# An antibody Fv against the protease Prp

## The starting interface

The starting design is an antibody Fv, a paired heavy and light variable domain, modelled against the ribosomal processing cysteine protease Prp from Eubacteriales.

Target: MIDIIFYTKNDKKYSFECSGHAGYSDYGNDIVCSAVSALVINCINSINELTDSKTKLDSDDENGGYLKFEVESALSSDVSILIESLYLGLNEIKKNYNNYIDLHIEEV

Starting design: VH: QVKLQQSGAEFVKAGASVKLSCKTSGYEFLASITHWVKQSPGQGLEWIGEIAPLFGRTNYNQKFKGKATLTVDKSSSTAYMHLNSLTSEDSAVYYCTSFFLLIFSWGQGTTVTVSS VL: DIELTQSPLSLPVSLGDQASISCTSSQSLLLEIGLNALHWYLQKPGQSPKLLIYTASNRASGVPDRFSGSGSGTDFTLKISRVEAADLGIYFCSQSFKIPITFGGGTKLEIK

Residues are numbered sequentially along each chain, not by an antibody scheme. All structures and binding outcomes here come from computation, and none from experiment.

The heavy chain lies along a helical stretch of the target. Its CDR1 touches target Asp30, Cys33, Ser34, Ala38 and Ile41, while Leu54 and Phe55 of its CDR2 reach from that helix to the strand holding target Gly65 and Leu67. Heavy CDR3 and all three light CDRs gather around target Tyr27. Each variant is made from the running best and compared with it.

## The loops around target Asp30 and Cys33

Light I99Y replaces a CDR3 isoleucine resting on target Ser25. The variant ranks about the same and is not kept. The tyrosine still meets Ser25 and adds a hydrogen bond to target Asp30. A bond like this may gain little, since both partners must give up water to form it.

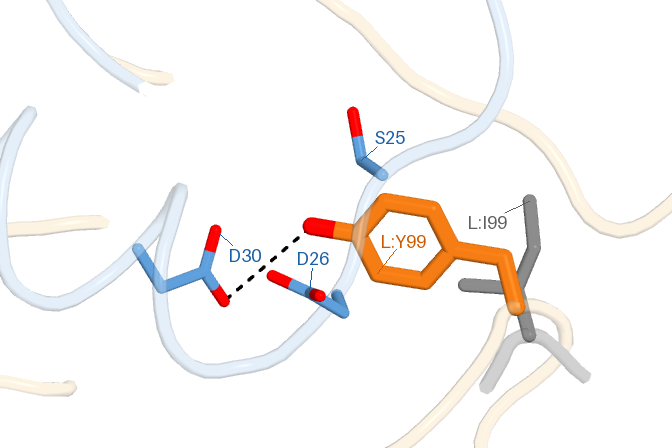
Light I99Y near target Ser25, Asp26 and Asp30, with the old side chain gray, the new one orange and target residues blue. Dashes in these pictures mark polar contacts in a single prediction; a bond that most other predictions lack is treated as absent in the text.

Heavy I33L, P53K and F55S come together. Ile33 lies against target Asp30 and Cys33, and Pro53 has no steady contact. Phe55 touches target Cys18, Cys33, Val36 and Ser37 and pairs its backbone with Gly65. This variant is far less likely to bind, by the model, which cannot place it with confidence. Losing the well-nestled aromatic ring is a plausible cause, but removing the proline could also loosen the loop.

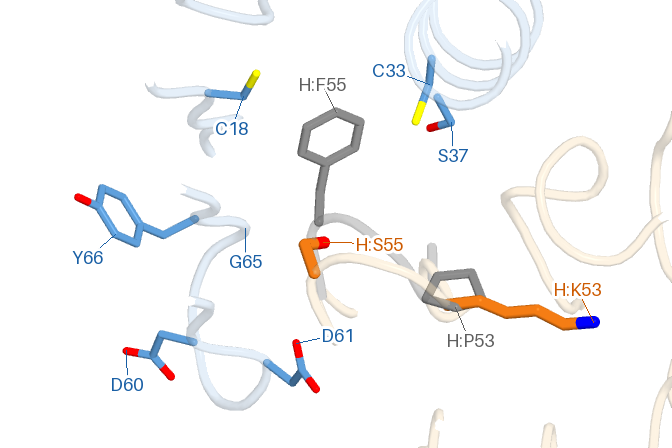
Heavy F55S and P53K, laid onto the earlier design's pose, near target Cys18, Cys33, Ser37 and Gly65.

Heavy A31Y, I33F and F99W each enlarge a contact residue. Ala31 touches target Ala38 and hydrogen-bonds through its backbone to Ser34, Ile33 meets target Asp30 and Cys33, and Phe99 covers target Tyr27, Asp30 and Ile31. The variant ranks far worse, and its pose is uncertain. There may be too little room against the helix for these rings, though no single swap can be blamed.

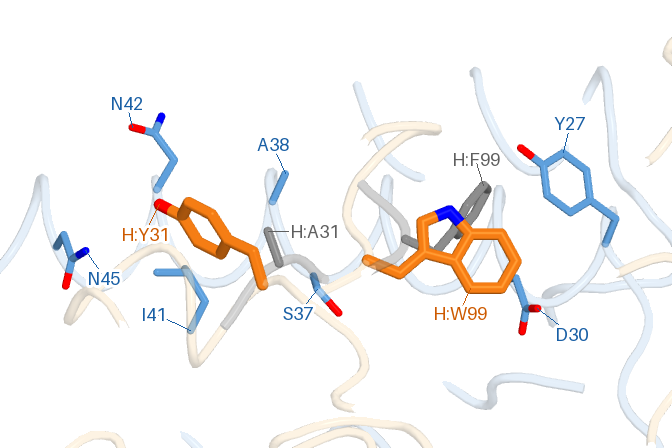
Heavy A31Y and F99W near target Tyr27, Asp30, Ser37, Ala38 and Ile41.

## Around target Tyr27 and Ile41

Heavy L30I changes a leucine on target Ile41, while light L31V and H39R change two neighbors of target Tyr27. The combination underperforms in silico and yields no reliable pose. Arginine may be too long and charged for this spot, or the β-branched replacements may fit less well than leucine.

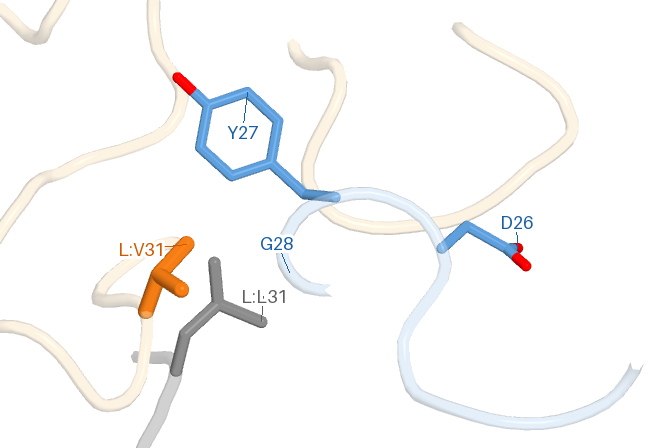
Light L31V beside target Asp26, Tyr27 and Gly28.

The next variant combines heavy L54P, L101I and L102F. Leu54 sits on target Ser37, Ile41 and Leu67, Leu101 grazes target Ser34, and Leu102 touches target Tyr27 and Ile31, with a backbone hydrogen bond to Tyr27. Predicted affinity is essentially unchanged, so the starting design stays. Pro54 trades side-chain packing for backbone bonds with target Gly65 and Tyr66, and heavy Pro53 now meets target Cys33 and Ser37. Ile101 gains a backbone bond to Ser34 as heavy Ala31 loses its own, and Phe102 keeps the leucine's contacts. Gains and losses may simply cancel.

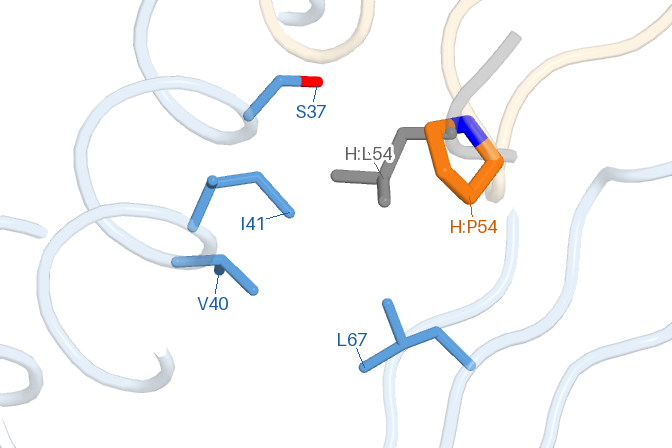
Heavy L54P near target Ser37, Val40, Ile41 and Leu67.

Light H39V, made alone, shortens the histidine touching target Tyr27. The ranking holds level, and the swap is dropped. Valine makes no steady contact, while light Glu32 now meets target Tyr100. The histidine's contact appears dispensable, although that does not mean arginine would fit.

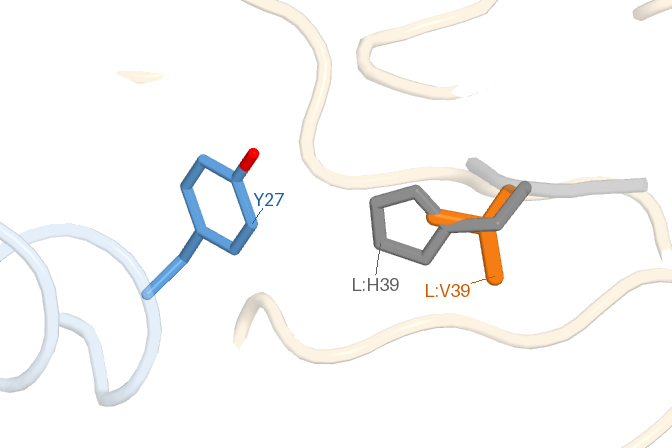
Light H39V beside target Tyr27.

Light I99Q puts a polar side chain where isoleucine meets target Ser25. It performs about equally in silico and is set aside. Glutamine keeps that contact, and heavy Asn59 gains a hydrogen bond to the backbone of target Gly23. With isoleucine, tyrosine and glutamine all comparable, this position seems tolerant.

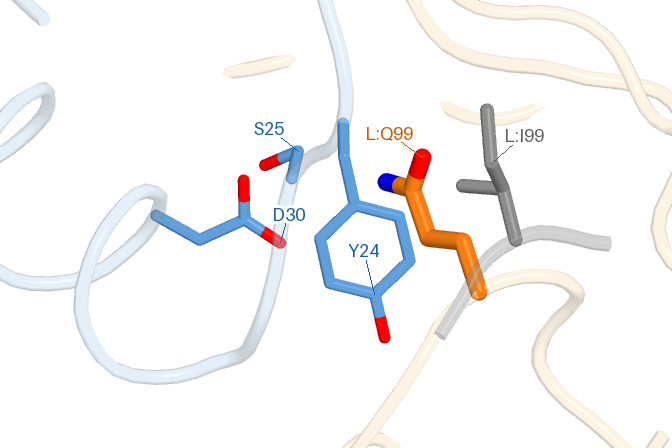
Light I99Q near target Tyr24, Ser25 and Asp30.

Heavy L54F enlarges the leucine on target Ser37, Ile41 and Leu67. The modelled interaction is about as strong as before, and leucine stays. The ring keeps those contacts and reaches target Val40, while heavy Lys74 loses a hydrogen bond to target Ser59. This largely hydrophobic patch apparently accepts several shapes without rewarding extra size.

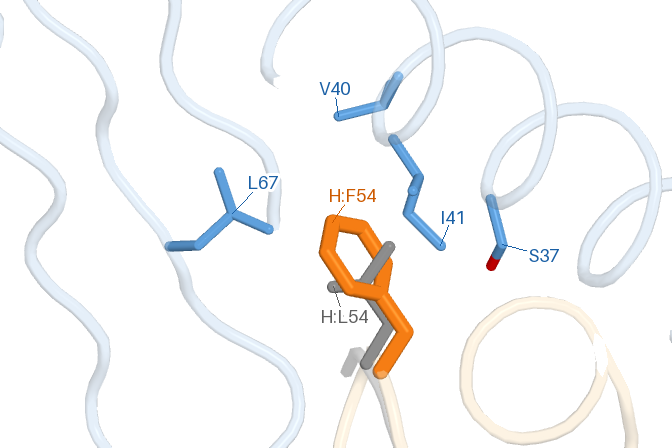
Heavy L54F against target Ser37, Val40, Ile41 and Leu67.

## The heavy loops and the rim of the site

Heavy G56V and I103P alter a CDR2 glycine that just brushes target Gly65 and a CDR3 isoleucine with no steady contact. The variant ranks far better and becomes the running best. Val56 rests on target Asp61 and Gly64 and forms a backbone bond with Gly65, while Pro103 lightly touches target Tyr27. Heavy His35 and Asn59 gain hydrogen bonds to target Asp30 and the Gly23 backbone, respectively. Heavy Phe55 leaves target Val36 and Ser37, and heavy Leu102 loses its backbone bond to Tyr27. Both swaps restrict backbone motion, so they may hold the loops in a better-fitting shape, but their effects cannot be separated.

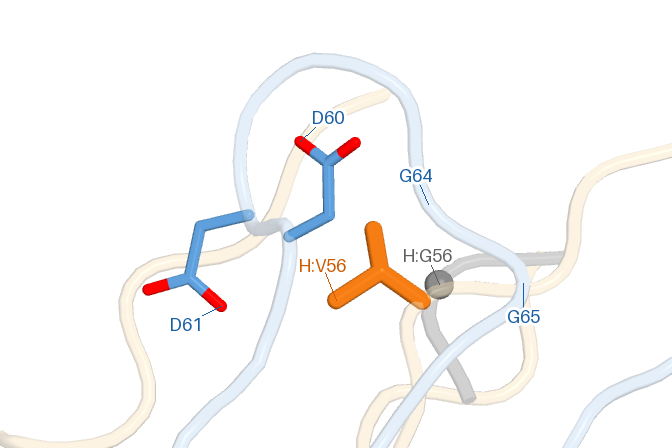
Heavy G56V near target Asp60, Asp61, Gly64 and Gly65.

Heavy Y27R is paired with light I33M. The heavy-chain tyrosine lies on target Ile41 and hydrogen-bonds to the backbone of Ala38, and the isoleucine touches target Tyr97. Predicted affinity is lower. Arg27 exchanges the tyrosine's contacts for a salt bridge with target Glu49, while Met33 keeps Tyr97 and adds target Gly28. Heavy CDR2 also rearranges, with Val56 leaving target Asp61. The salt bridge may not repay the lost packing, though the flexible methionine could share responsibility.

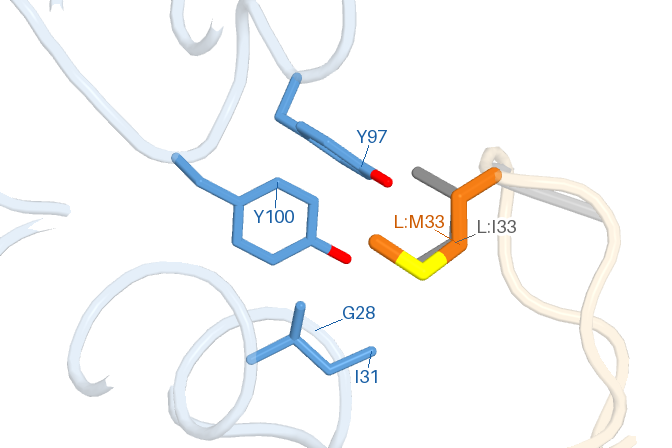
Light I33M near target Gly28, Ile31, Tyr97 and Tyr100.

Heavy E28L and F104D arrive with light E32D. Glu28 has no steady contact, Phe104 leans on target Tyr27, and Glu32 hydrogen-bonds to target Asn99. The modelled interaction gets stronger, and all three swaps are carried forward. Neither Leu28 nor Asp104 holds a steady contact, and Asp32 only grazes Asn99. Heavy Phe100, however, now packs against target Ser34 and Ala38, as heavy Ala31, Ile33 and Phe99 give up contacts with Ser34. The benefit may be indirect, through a reseating of CDR3 on the helix.

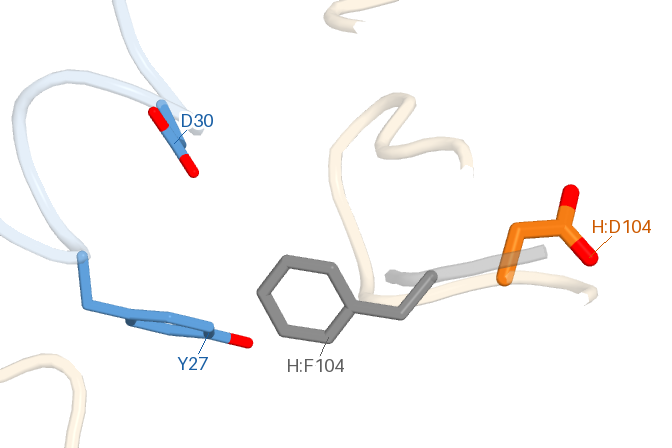
Heavy F104D near target Tyr27 and Asp30.

## The CDR3 loops and their neighbors

Heavy L102Q replaces a leucine that by now only skims target Tyr27. The variant outperforms the running best in silico and takes its place. Glutamine touches Tyr27 just as lightly, and heavy Tyr27 loses its contact with target Ile41, so the contacts do not explain the gain. Perhaps a polar side chain suits a position left with so little to pack against.

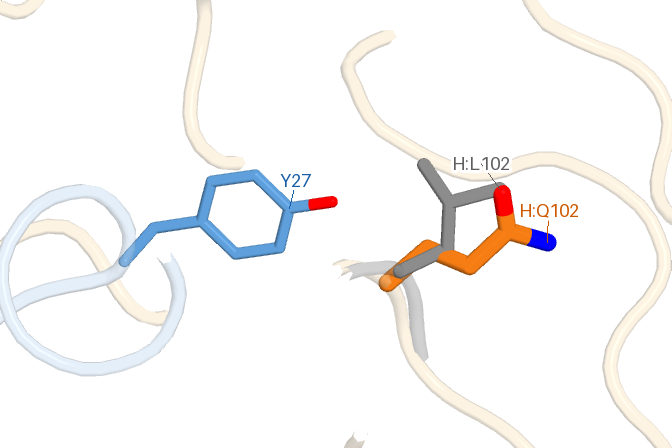
Heavy L102Q beside target Tyr27.

Heavy V56G and Q102L restore two starting residues, alongside light F97L. Val56 rests on target Asp61, Gln102 skims target Tyr27, and Phe97 brushes target Ser25 and Asp26. The result ranks worse. Gly56 and Leu97 make backbone bonds with target Gly65 and Asp26, respectively, but the packing on Asp61 is gone, and light Ile33 leaves target Tyr100. Undoing the helpful glutamine probably accounts for at least part of the decline.

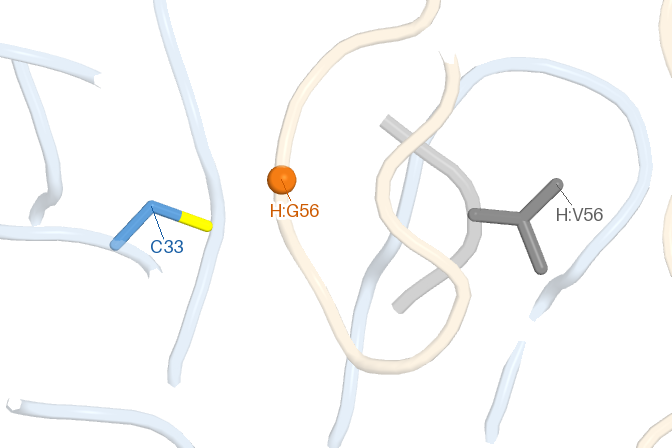
Heavy V56G, with the old binder laid onto the new pose and target Cys33 drawn.

Heavy L101Y and light S96Y each introduce a tyrosine. Leu101 packs against target Ser34 and Ala35 with a backbone bond to Ser34, and Ser96 pairs its backbone with target Tyr27. By the model, this variant is less likely to bind. Both bonds survive, and Tyr96 adds packing on target Asp26, Tyr27 and Asp30, plus a hydrogen bond to Asp30. Yet Tyr101 no longer packs on Ser34, and heavy Phe100 leaves target Ala38. The added bulk may disturb the fit of heavy CDR3 by more than the new contacts are worth.

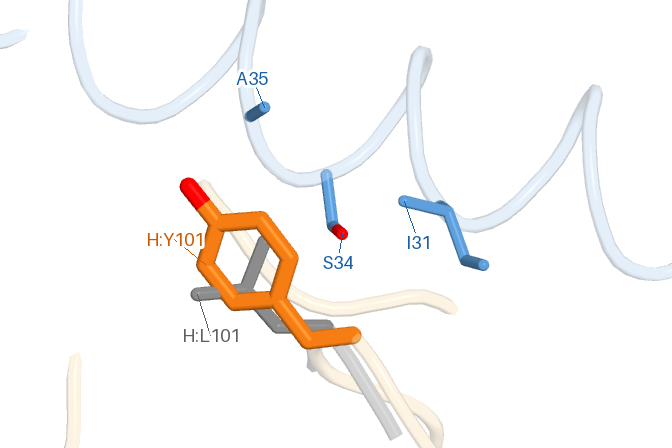
Heavy L101Y near target Ile31, Ser34 and Ala35.

Heavy S32G joins heavy V56G and light F97L. Ser32 has no steady contact, Val56 lies on target Asp61, and Phe97 brushes target Ser25 and Asp26. Predicted affinity is far lower. All three new residues make only glancing contact, heavy His35 loses its bond to target Asp30, and heavy Phe55 shifts from target Tyr66 to Cys33. Two extra glycines may leave the heavy loops too mobile. Both variants that revert Val56 fare worse, but both also carry F97L, so the valine's role remains an inference.

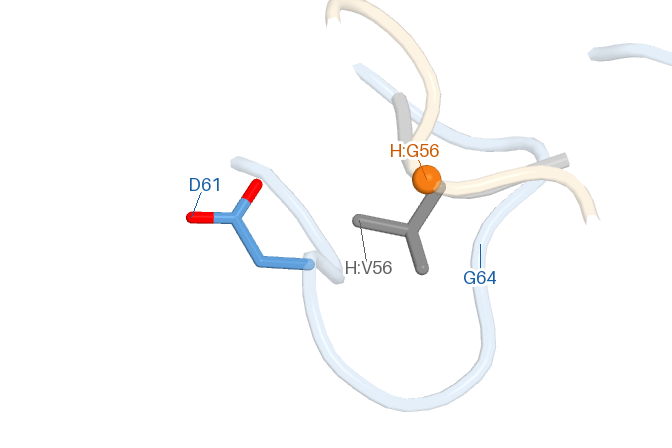
Heavy V56G near target Asp61 and Gly64.

Light F97Y adds a hydroxyl to the ring brushing target Ser25 and Asp26. The ranking barely moves, and phenylalanine is retained. Tyrosine makes the same faint contacts, so its hydroxyl seems to find no useful partner.

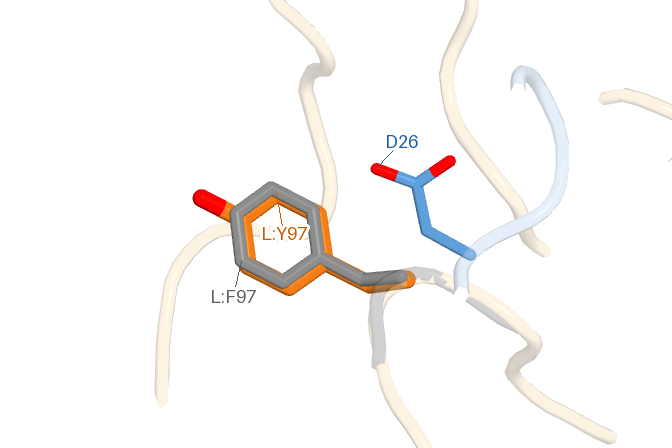
Light F97Y beside target Asp26.

## The assembled interface

The best design overall carries heavy E28L, G56V, L102Q, I103P and F104D, with light E32D. It ranks far better than the start, and its interface is predicted with confidence.

Final design: VH: QVKLQQSGAEFVKAGASVKLSCKTSGYLFLASITHWVKQSPGQGLEWIGEIAPLFVRTNYNQKFKGKATLTVDKSSSTAYMHLNSLTSEDSAVYYCTSFFLQPDSWGQGTTVTVSS VL: DIELTQSPLSLPVSLGDQASISCTSSQSLLLDIGLNALHWYLQKPGQSPKLLIYTASNRASGVPDRFSGSGSGTDFTLKISRVEAADLGIYFCSQSFKIPITFGGGTKLEIK

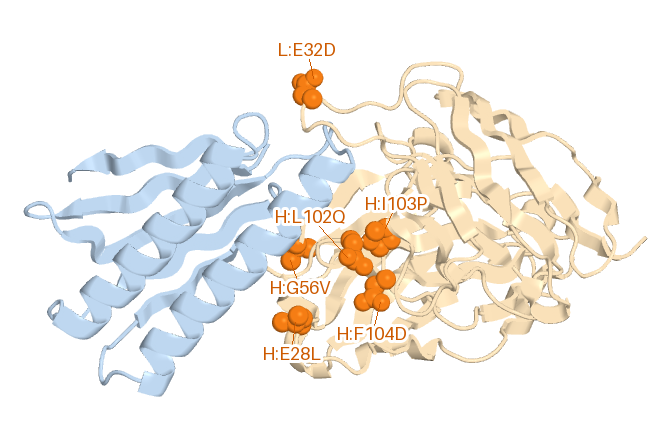
The final complex, with the target pale blue, the binder pale orange and side chains that differ from the start as orange spheres.

Along the target helix from Asp30 to Ile41, the predictions favor close nonpolar packing: small heavy Ala31, aliphatic heavy Leu30, Ile33 and Leu101, and aromatic heavy Phe99 and Phe100. Target Tyr27 is surrounded by heavy Phe99 and Pro103 and light Leu35, His39 and Thr55, with light Ser96 bonding to its backbone. Heavy His35 supplies a hydrogen bond to target Asp30.

Toward the target strand at Gly65 to Leu67, the favored arrangement is a nonpolar residue at heavy 54, phenylalanine at heavy 55 and valine at heavy 56, next to target Asp61. Polar glutamine is preferred to leucine at heavy 102, while light 99 accepts varied chemistry.

The predictions discourage crowding the helix with larger rings, adding glycines to the heavy loops, shrinking heavy Phe55, and putting arginine at heavy 27 or light 39, although each warning rests on combined swaps. An extra hydrogen bond or salt bridge is no guarantee of higher predicted affinity, and the fit of whole loops appears to matter more.